Target, 3-methyl-2-oxobutanoate hydroxymethyltransferase: MSQHKEIKRITTNTLQKMKDDGEKIAMLTAYDYSMATVLDDAGLDVLLVGDSASNVMAGHETTLPITLDQMIYHAQSVVRAAKRSLVLVDLPFGTYQGNSREALNSAIRIMKESGAHGLKLEGGAEIMESVNRILCAGIPVMGHLGLTPQSI

Starting design, a 63-residue minibinder: MSLYAGEIRVGDRSAPFPYFSDDDSLTFRYGNRVYVAKADSTLKFLNASGREVEVRLRRVRKN

The two are predicted to dock like this:
Amino acid sequence: MSQHKEIKRITTNTLQKMKDDGEKIAMLTAYDYSMATVLDDAGLDVLLVGDSASNVMAGHETTLPITLDQMIYHAQSVVRAAKRSLVLVDLPFGTYQGNSREALNSAIRIMKESGAHGLKLEGGAEIMESVNRILCAGIPVMGHLGLTPQSI
Amino acid sequence: MSLYAGEIRVGDRSAPFPYFSDDDSLTFRYGNRVYVAKADSTLKFLNASGREVEVRLRRVRKN
Repeated sequence: MSQHKEIKRITTNTLQKMKDDGEKIAMLTAYDYSMATVLDDAGLDVLLVGDSASNVMAGHETTLPITLDQMIYHAQSVVRAAKRSLVLVDLPFGTYQGNSREALNSAIRIMKESGAHGLKLEGGAEIMESVNRILCAGIPVMGHLGLTPQSI
Repeated sequence: MSLYAGEIRVGDRSAPFPYFSDDDSLTFRYGNRVYVAKADSTLKFLNASGREVEVRLRRVRKN
């Protein structure tokens, strides 16, 4: 009997195994349903809903203007399209830099309202309190999965 | 780091994508096979569903 070809969704465990095995992880940004459908069909492992939507979708000169509501809108569209790819979402500027409780609340909103699989935050040691709170809530954060951003 | 203008096509649908990388390539993995799309070239391969994927990367400019 031939085995059915089922689409096996990428999970954080899948990505960790790929990293441990020295395999490259294919990641590209995605902002809407149509784009994400093509990228998912093409075999990308990770789709990042980037705060760069502020530039490439909204036409702003920086990433600063994009809001949490707007990021969730884009994330919802991408999650609906992703049959295999793991979807990560940027926390937008202003939601995680100053208060780790607010960072956690914003992270939870994204996860609950979009169905995304994990988050990305910009920064180094100065944001680690926020990252730790988010991780303690069971929300994966890029960089703490050991991902290499070869496609970024 | 270089900026690339990329296009991915799957069947009769396509999507553009910007791609920033220090490498001249984008790698796709299907099972045990690795496919590499190089700058200024076209890559074709079959995805997990057996559909043909075409990837084009065109270097735009270094920033």

The target site combines nonpolar helix residues (M35, V38, L39, A42) with a strand bearing A26 and L28. Around them lie the charged E23, K24, D41, D45 and R84, and a loop from T148 to I152. All structures and binding outcomes here are computational predictions, not measurements. Each step alters the reference, meaning the best design so far.

## Step 1

Q: Binder loop residue D23 has no steady contact, while R51 on strand 6 forms a salt bridge with target D41. How would you characterise the outcome of D23E+R51E?

A: Impaired binding is predicted, so the reference stays. The variant cannot be placed reliably, but reversing the charge at position 51 plausibly turns attraction to D41 into repulsion.

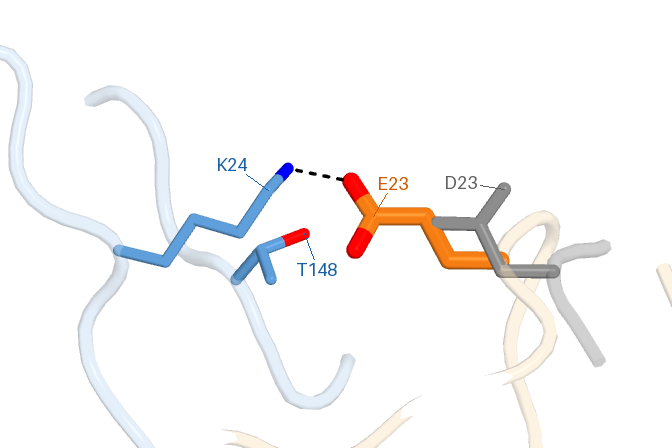
D23E, with the old side chain in gray, the new one in orange, and target K24 and T148 in blue. Dashes in these pictures mark polar contacts in a single prediction; the text goes by what most predictions agree on, which may be fewer bonds.

## Step 2

Q: P18, on binder strand 2, makes no lasting contact. Would P18I hurt how the binder sticks?

A: No, no real effect is predicted, and it is not kept. I18 meets target V56 and its backbone hydrogen-bonds to target T29, yet these contacts bring no evident benefit.

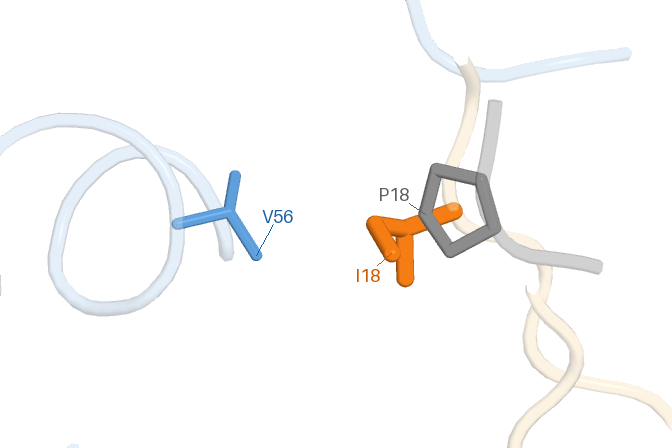
P18I with target V56.

## Step 3

Q: Binder Y19 on strand 2 rests against target L28 and S151, while loop residue D22 and strand 5's S41 lack steady partners. Would Y19F+D22S+S41G hurt the binder's grip?

A: Yes, it is expected to weaken binding and is dropped. No dependable pose emerges. Losing the tyrosine hydroxyl or loosening a strand with glycine could be responsible.

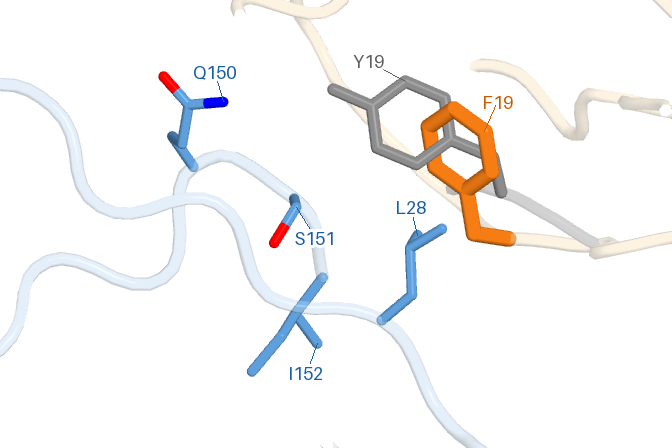
Y19F, laid onto the reference pose, with target L28, Q150, S151 and I152.

## Step 4

Q: On binder strand 2, S14 grazes target V38, A15 sits against M35 and V38, and F20 brushes S151 and I152. Good or bad for binding: S14N+A15T+F20L?

A: Bad, by prediction, so the reference stands. The binder's placement is uncertain, though threonine's hydroxyl may suit the nonpolar helix face poorly.

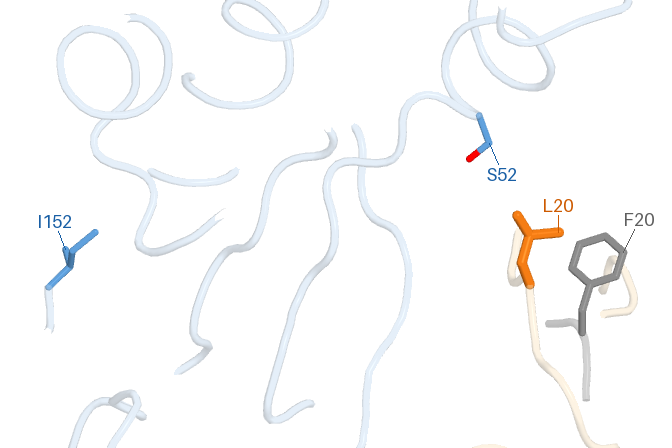
F20L with target S52 and I152.

## Step 5

Q: Binder A15 touches target M35 and V38. What is the expected affinity change for A15W alone?

A: A decrease, and alanine stays. There is no trustworthy pose to inspect, but tryptophan is probably too bulky for the space against the helix.

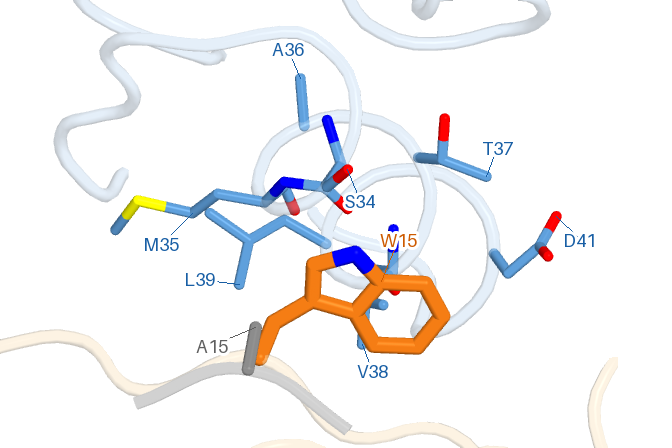
A15W, laid onto the reference pose, with target residues including M35, V38 and L39.

## Step 6

Q: Binder F20 skims target S151 and I152, while D23 and strand 3's Y30 have no steady contacts. Does F20E+D23E+Y30Q push affinity up or down?

A: Up, by a large predicted margin, making this the reference. Binder E23 forms a salt bridge with target K24, Q30 hydrogen-bonds to the target backbone at D41 and A42, and E20 only grazes I152. Binder R29 gains a backbone hydrogen bond with target G43 and a salt bridge with D45, and binder L26 reaches L28. This polar network probably anchors strand 3, though no single substitution can be credited.

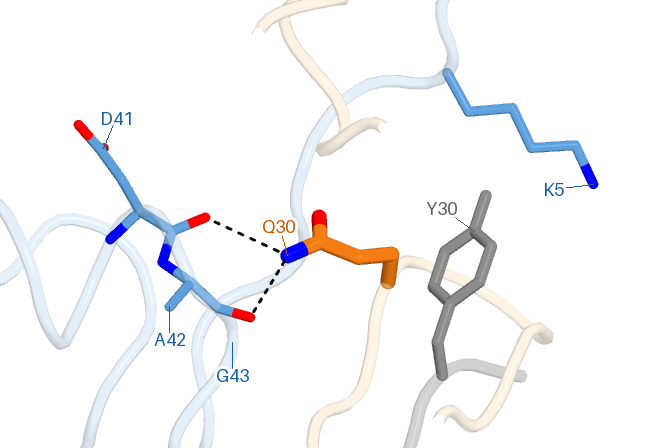
Y30Q with target K5, D41, A42 and G43.

## Step 7

Q: Binder E23 pairs with target K24, F28 on strand 3 lies against A42 and L44, and N47 on strand 5 hydrogen-bonds to D41's backbone. What is the outcome of E23R+F28Y+N47A?

A: Greatly impaired binding is predicted, so it is discarded. With no reliable pose, the suspects are repulsion from K24, a buried hydroxyl and a lost hydrogen bond.

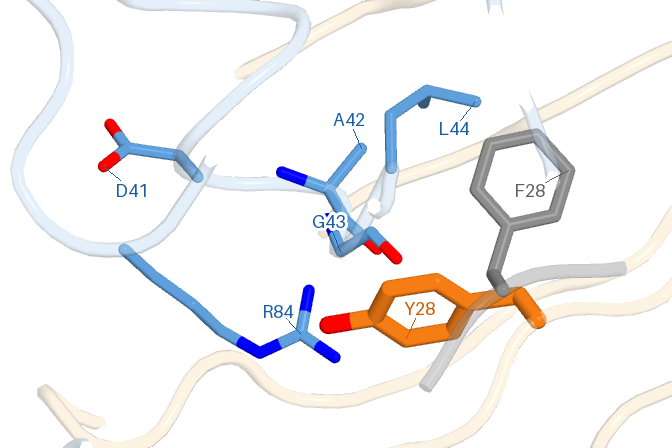
F28Y, laid onto the reference pose, with target residues including A42, G43 and L44.

## Step 8

Q: Binder F17 on strand 2 leans on target L28, and Q30 bonds to the backbone of D41 and A42. Would F17M+Q30G hurt binding?

A: Yes, it is predicted to hurt badly, and the reference holds. The binder shifts: M17 meets target M35, G30 holds nothing steadily, and the salt bridge to target K24 disappears. Removing glutamine's hydrogen bonds may help unseat it.

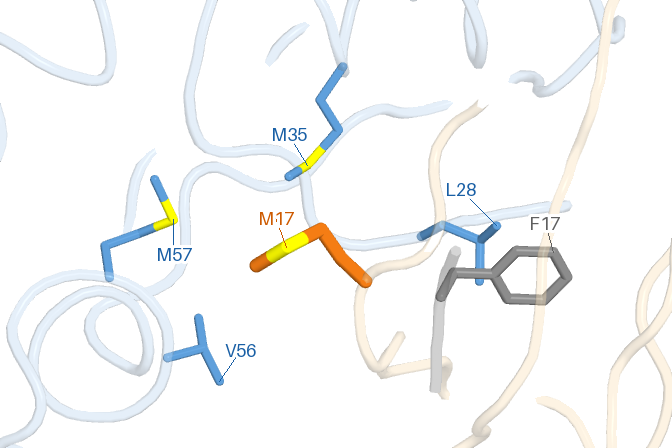
F17M with target L28, M35, V56 and M57.

## Step 9

Q: Binder A15 still sits against target M35 and V38. Would A15V hurt the binder's grip?

A: No, it improves the modelled grip and is carried forward. V15 keeps both partners, and binder R13 now touches V38, although I8 leaves target A42. Valine seems to fill the space without tryptophan's bulk or threonine's polarity.

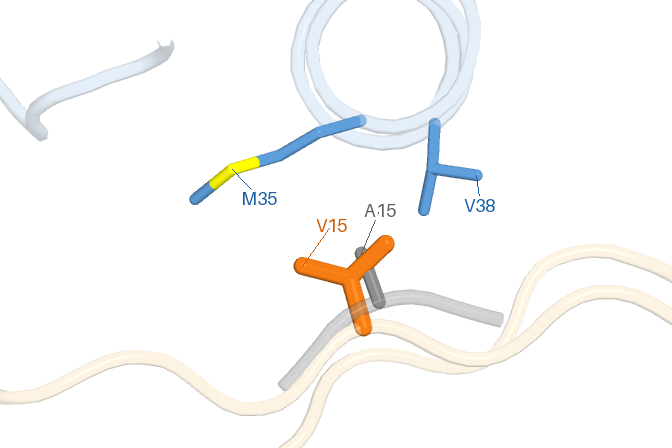
A15V with target M35 and V38.

## Step 10

Q: Binder F17 contacts target L28, P18 just brushes it, and R51 pairs with target D41. Good or bad for binding: F17R+P18N+R51F?

A: Very bad in the prediction, so none is kept. R17 retains L28 and hydrogen-bonds to target T29, but N18 and F51 find no steady partners. The lost salt bridge and a charge beside leucine probably outweigh the new bonds.

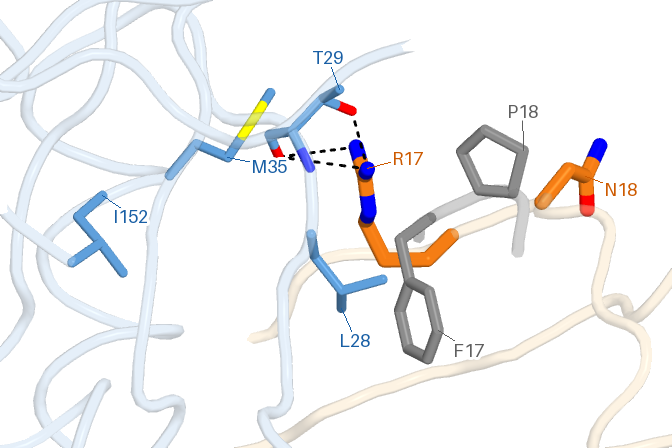
F17R+P18N with target L28, T29, M35 and I152.

## Step 11

Q: Binder F17 rests on target L28, and E20 lightly touches I152. What affinity change is expected for F17I+E20Q?

A: A decrease, leaving the reference unchanged. I17 still meets L28, while Q20 has no lasting contact. Isoleucine may cover this surface less well than a ring, but the lost charge could also matter.

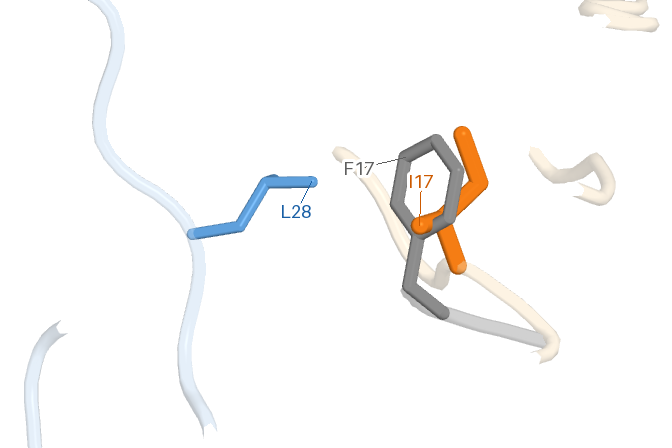
F17I with target L28.

## Step 12

Q: Binder P18 and Y19 both only graze target L28. In your opinion, does P18I+Y19M push affinity up or down?

A: Up, as computed, and both join the reference. I18 merely brushes target S151 and I152, as M19 does Q150. However, binder E20 gains a backbone-to-backbone hydrogen bond with Q150, R13 bonds to target S34, and V15 reaches L39. Strand 2 may sit better overall. P18I alone was neutral in an earlier design, so Y19M or the combination may be responsible.

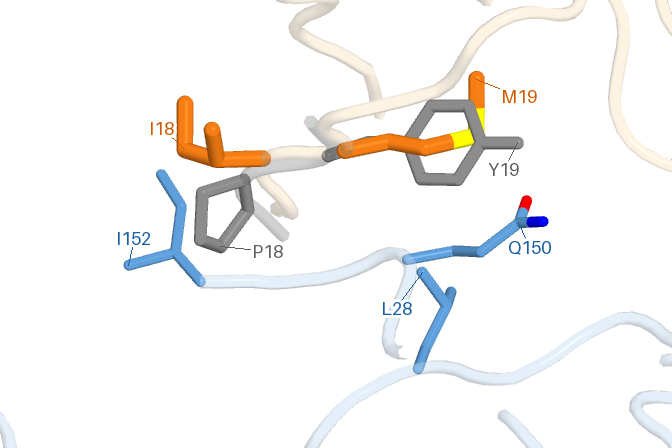
P18I+Y19M with target L28, Q150 and I152.

## Step 13

Q: Binder Q30 hydrogen-bonds to the target backbone at D41 and A42, and N47 does so at D41. How would you characterise Q30H+N47R?

A: Predicted binding is impaired, so the pair is dropped. R47 keeps its bond and adds a salt bridge to D41, but H30 bonds only to A42, and E20's link to target Q150 is lost. Histidine may fit this stretch of backbone less well than flexible glutamine.

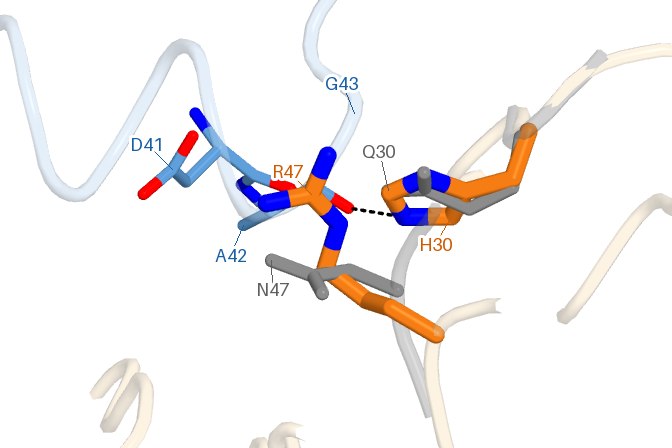
Q30H+N47R with target D41, A42 and G43.

## Step 14

Q: Binder I18 skims target S151 and I152, and E20 shares a backbone hydrogen bond with Q150. Would I18Y+E20Y hurt how the binder sticks?

A: No, the prediction shows no real effect, and the reference stays. Both tyrosines settle against target I152, perhaps making up for the backbone bond that disappears.

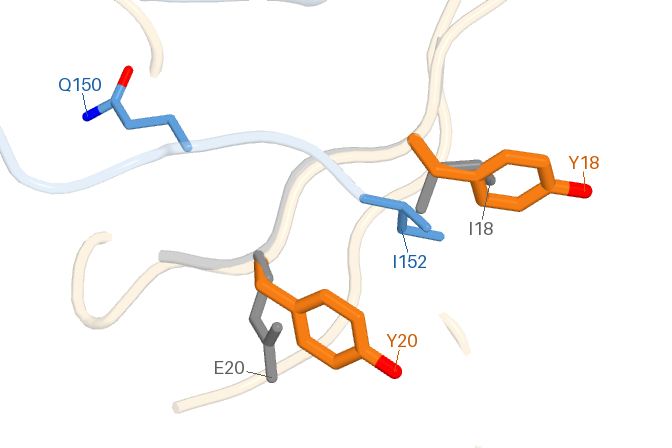
I18Y+E20Y with target Q150 and I152.

## Step 15

Q: Binder M19 grazes target Q150. On strand 3, R29 forms salt bridges with target E23 and D45, touches M18, bonds to the backbone of K24 and G43, and lies near the like-charged R84. Would M19Q+R29H hurt the grip?

A: Yes, predicted binding weakens sharply, and neither is kept. Q19 meets target L28 and bonds to M27's backbone, but H29 makes only glancing contacts. Histidine probably lacks the reach and charge to sustain arginine's network.

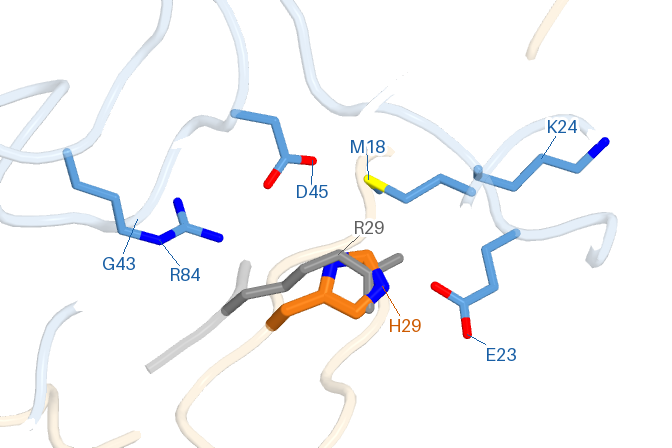
R29H with target M18, E23, K24, G43, D45 and R84.

## Step 16

Q: Binder F28 nestles against target A42 and L44. Good or bad for binding: F28W?

A: Very bad, as modelled, so phenylalanine stays. W28 hydrogen-bonds to A42's backbone and lies against target A26 and G43, leaving L44. The binder also loses its bonds to target S34 and Q150, suggesting that the larger ring disturbs the wider fit.

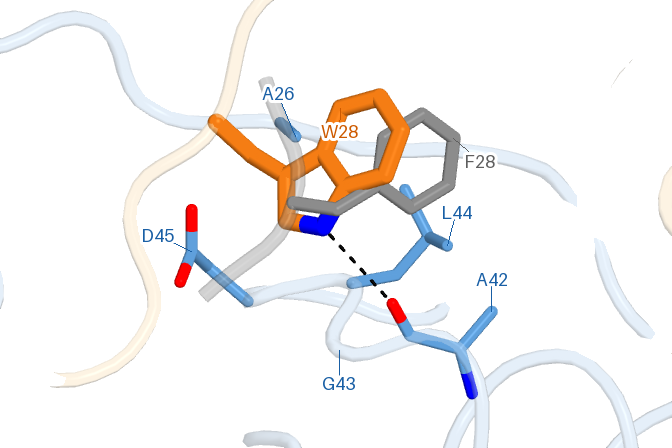
F28W with target A26, A42, G43, L44 and D45.

## Step 17

Q: Binder R13 on strand 2 touches and hydrogen-bonds to target S34, while T27 on strand 3 brushes K24, A26 and G43. What is the expected affinity change for R13S+T27F?

A: None to speak of, and the reference stands. F27 leans on target K24, S13 only grazes V38, and R29 loses its salt bridge to target E23. Gains and losses may cancel.

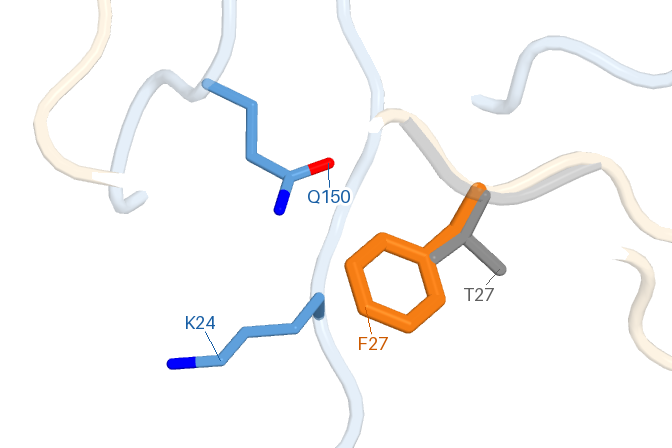
T27F with target K24 and Q150.

## What the target wants

The best design carries A15V+P18I+Y19M+F20E+D23E+Y30Q. It is predicted to bind far better than the start, with a confidently modelled interface.

Final sequence: MSLYAGEIRVGDRSVPFIMESDEDSLTFRQGNRVYVAKADSTLKFLNASGREVEVRLRRVRKN

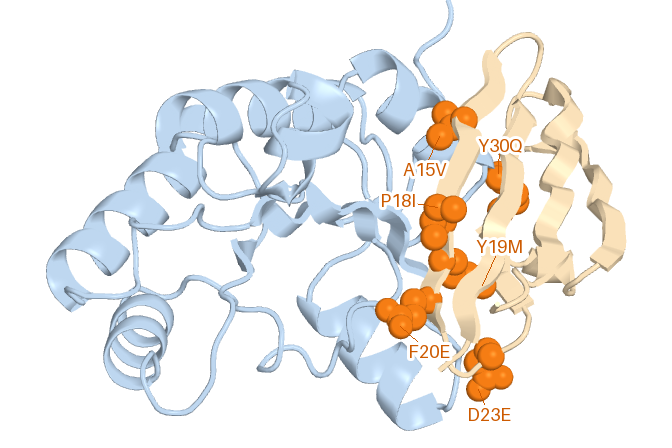
The final complex, with the target in pale blue, the binder in pale orange, and side chains that differ from the start as orange spheres.

The predictions favor nonpolar binder residues of closely matched size: valine at 15 against target M35, V38 and L39, and phenylalanine at 28 against A42 and L44. Single substitutions support both choices, and tryptophan fares worse at either position. Phenylalanine at 17, against target L28, also appears preferred.

Around these, the predictions favor polar binder side chains that meet the target's charges and exposed backbone: glutamate at 23 for K24, arginine at 29 for target E23 and D45, glutamine at 30 for the D41 and A42 backbone, and asparagine at 47 and arginine at 51 for D41. These preferences, like that at 17, are inferred from combined substitutions. Binder positions 13, 18, 20 and 27 look more tolerant.

The predictions argue against oversized rings at the nonpolar contacts, removing or reversing the charges at 23, 29 and 51, and trading an established network for a new local contact.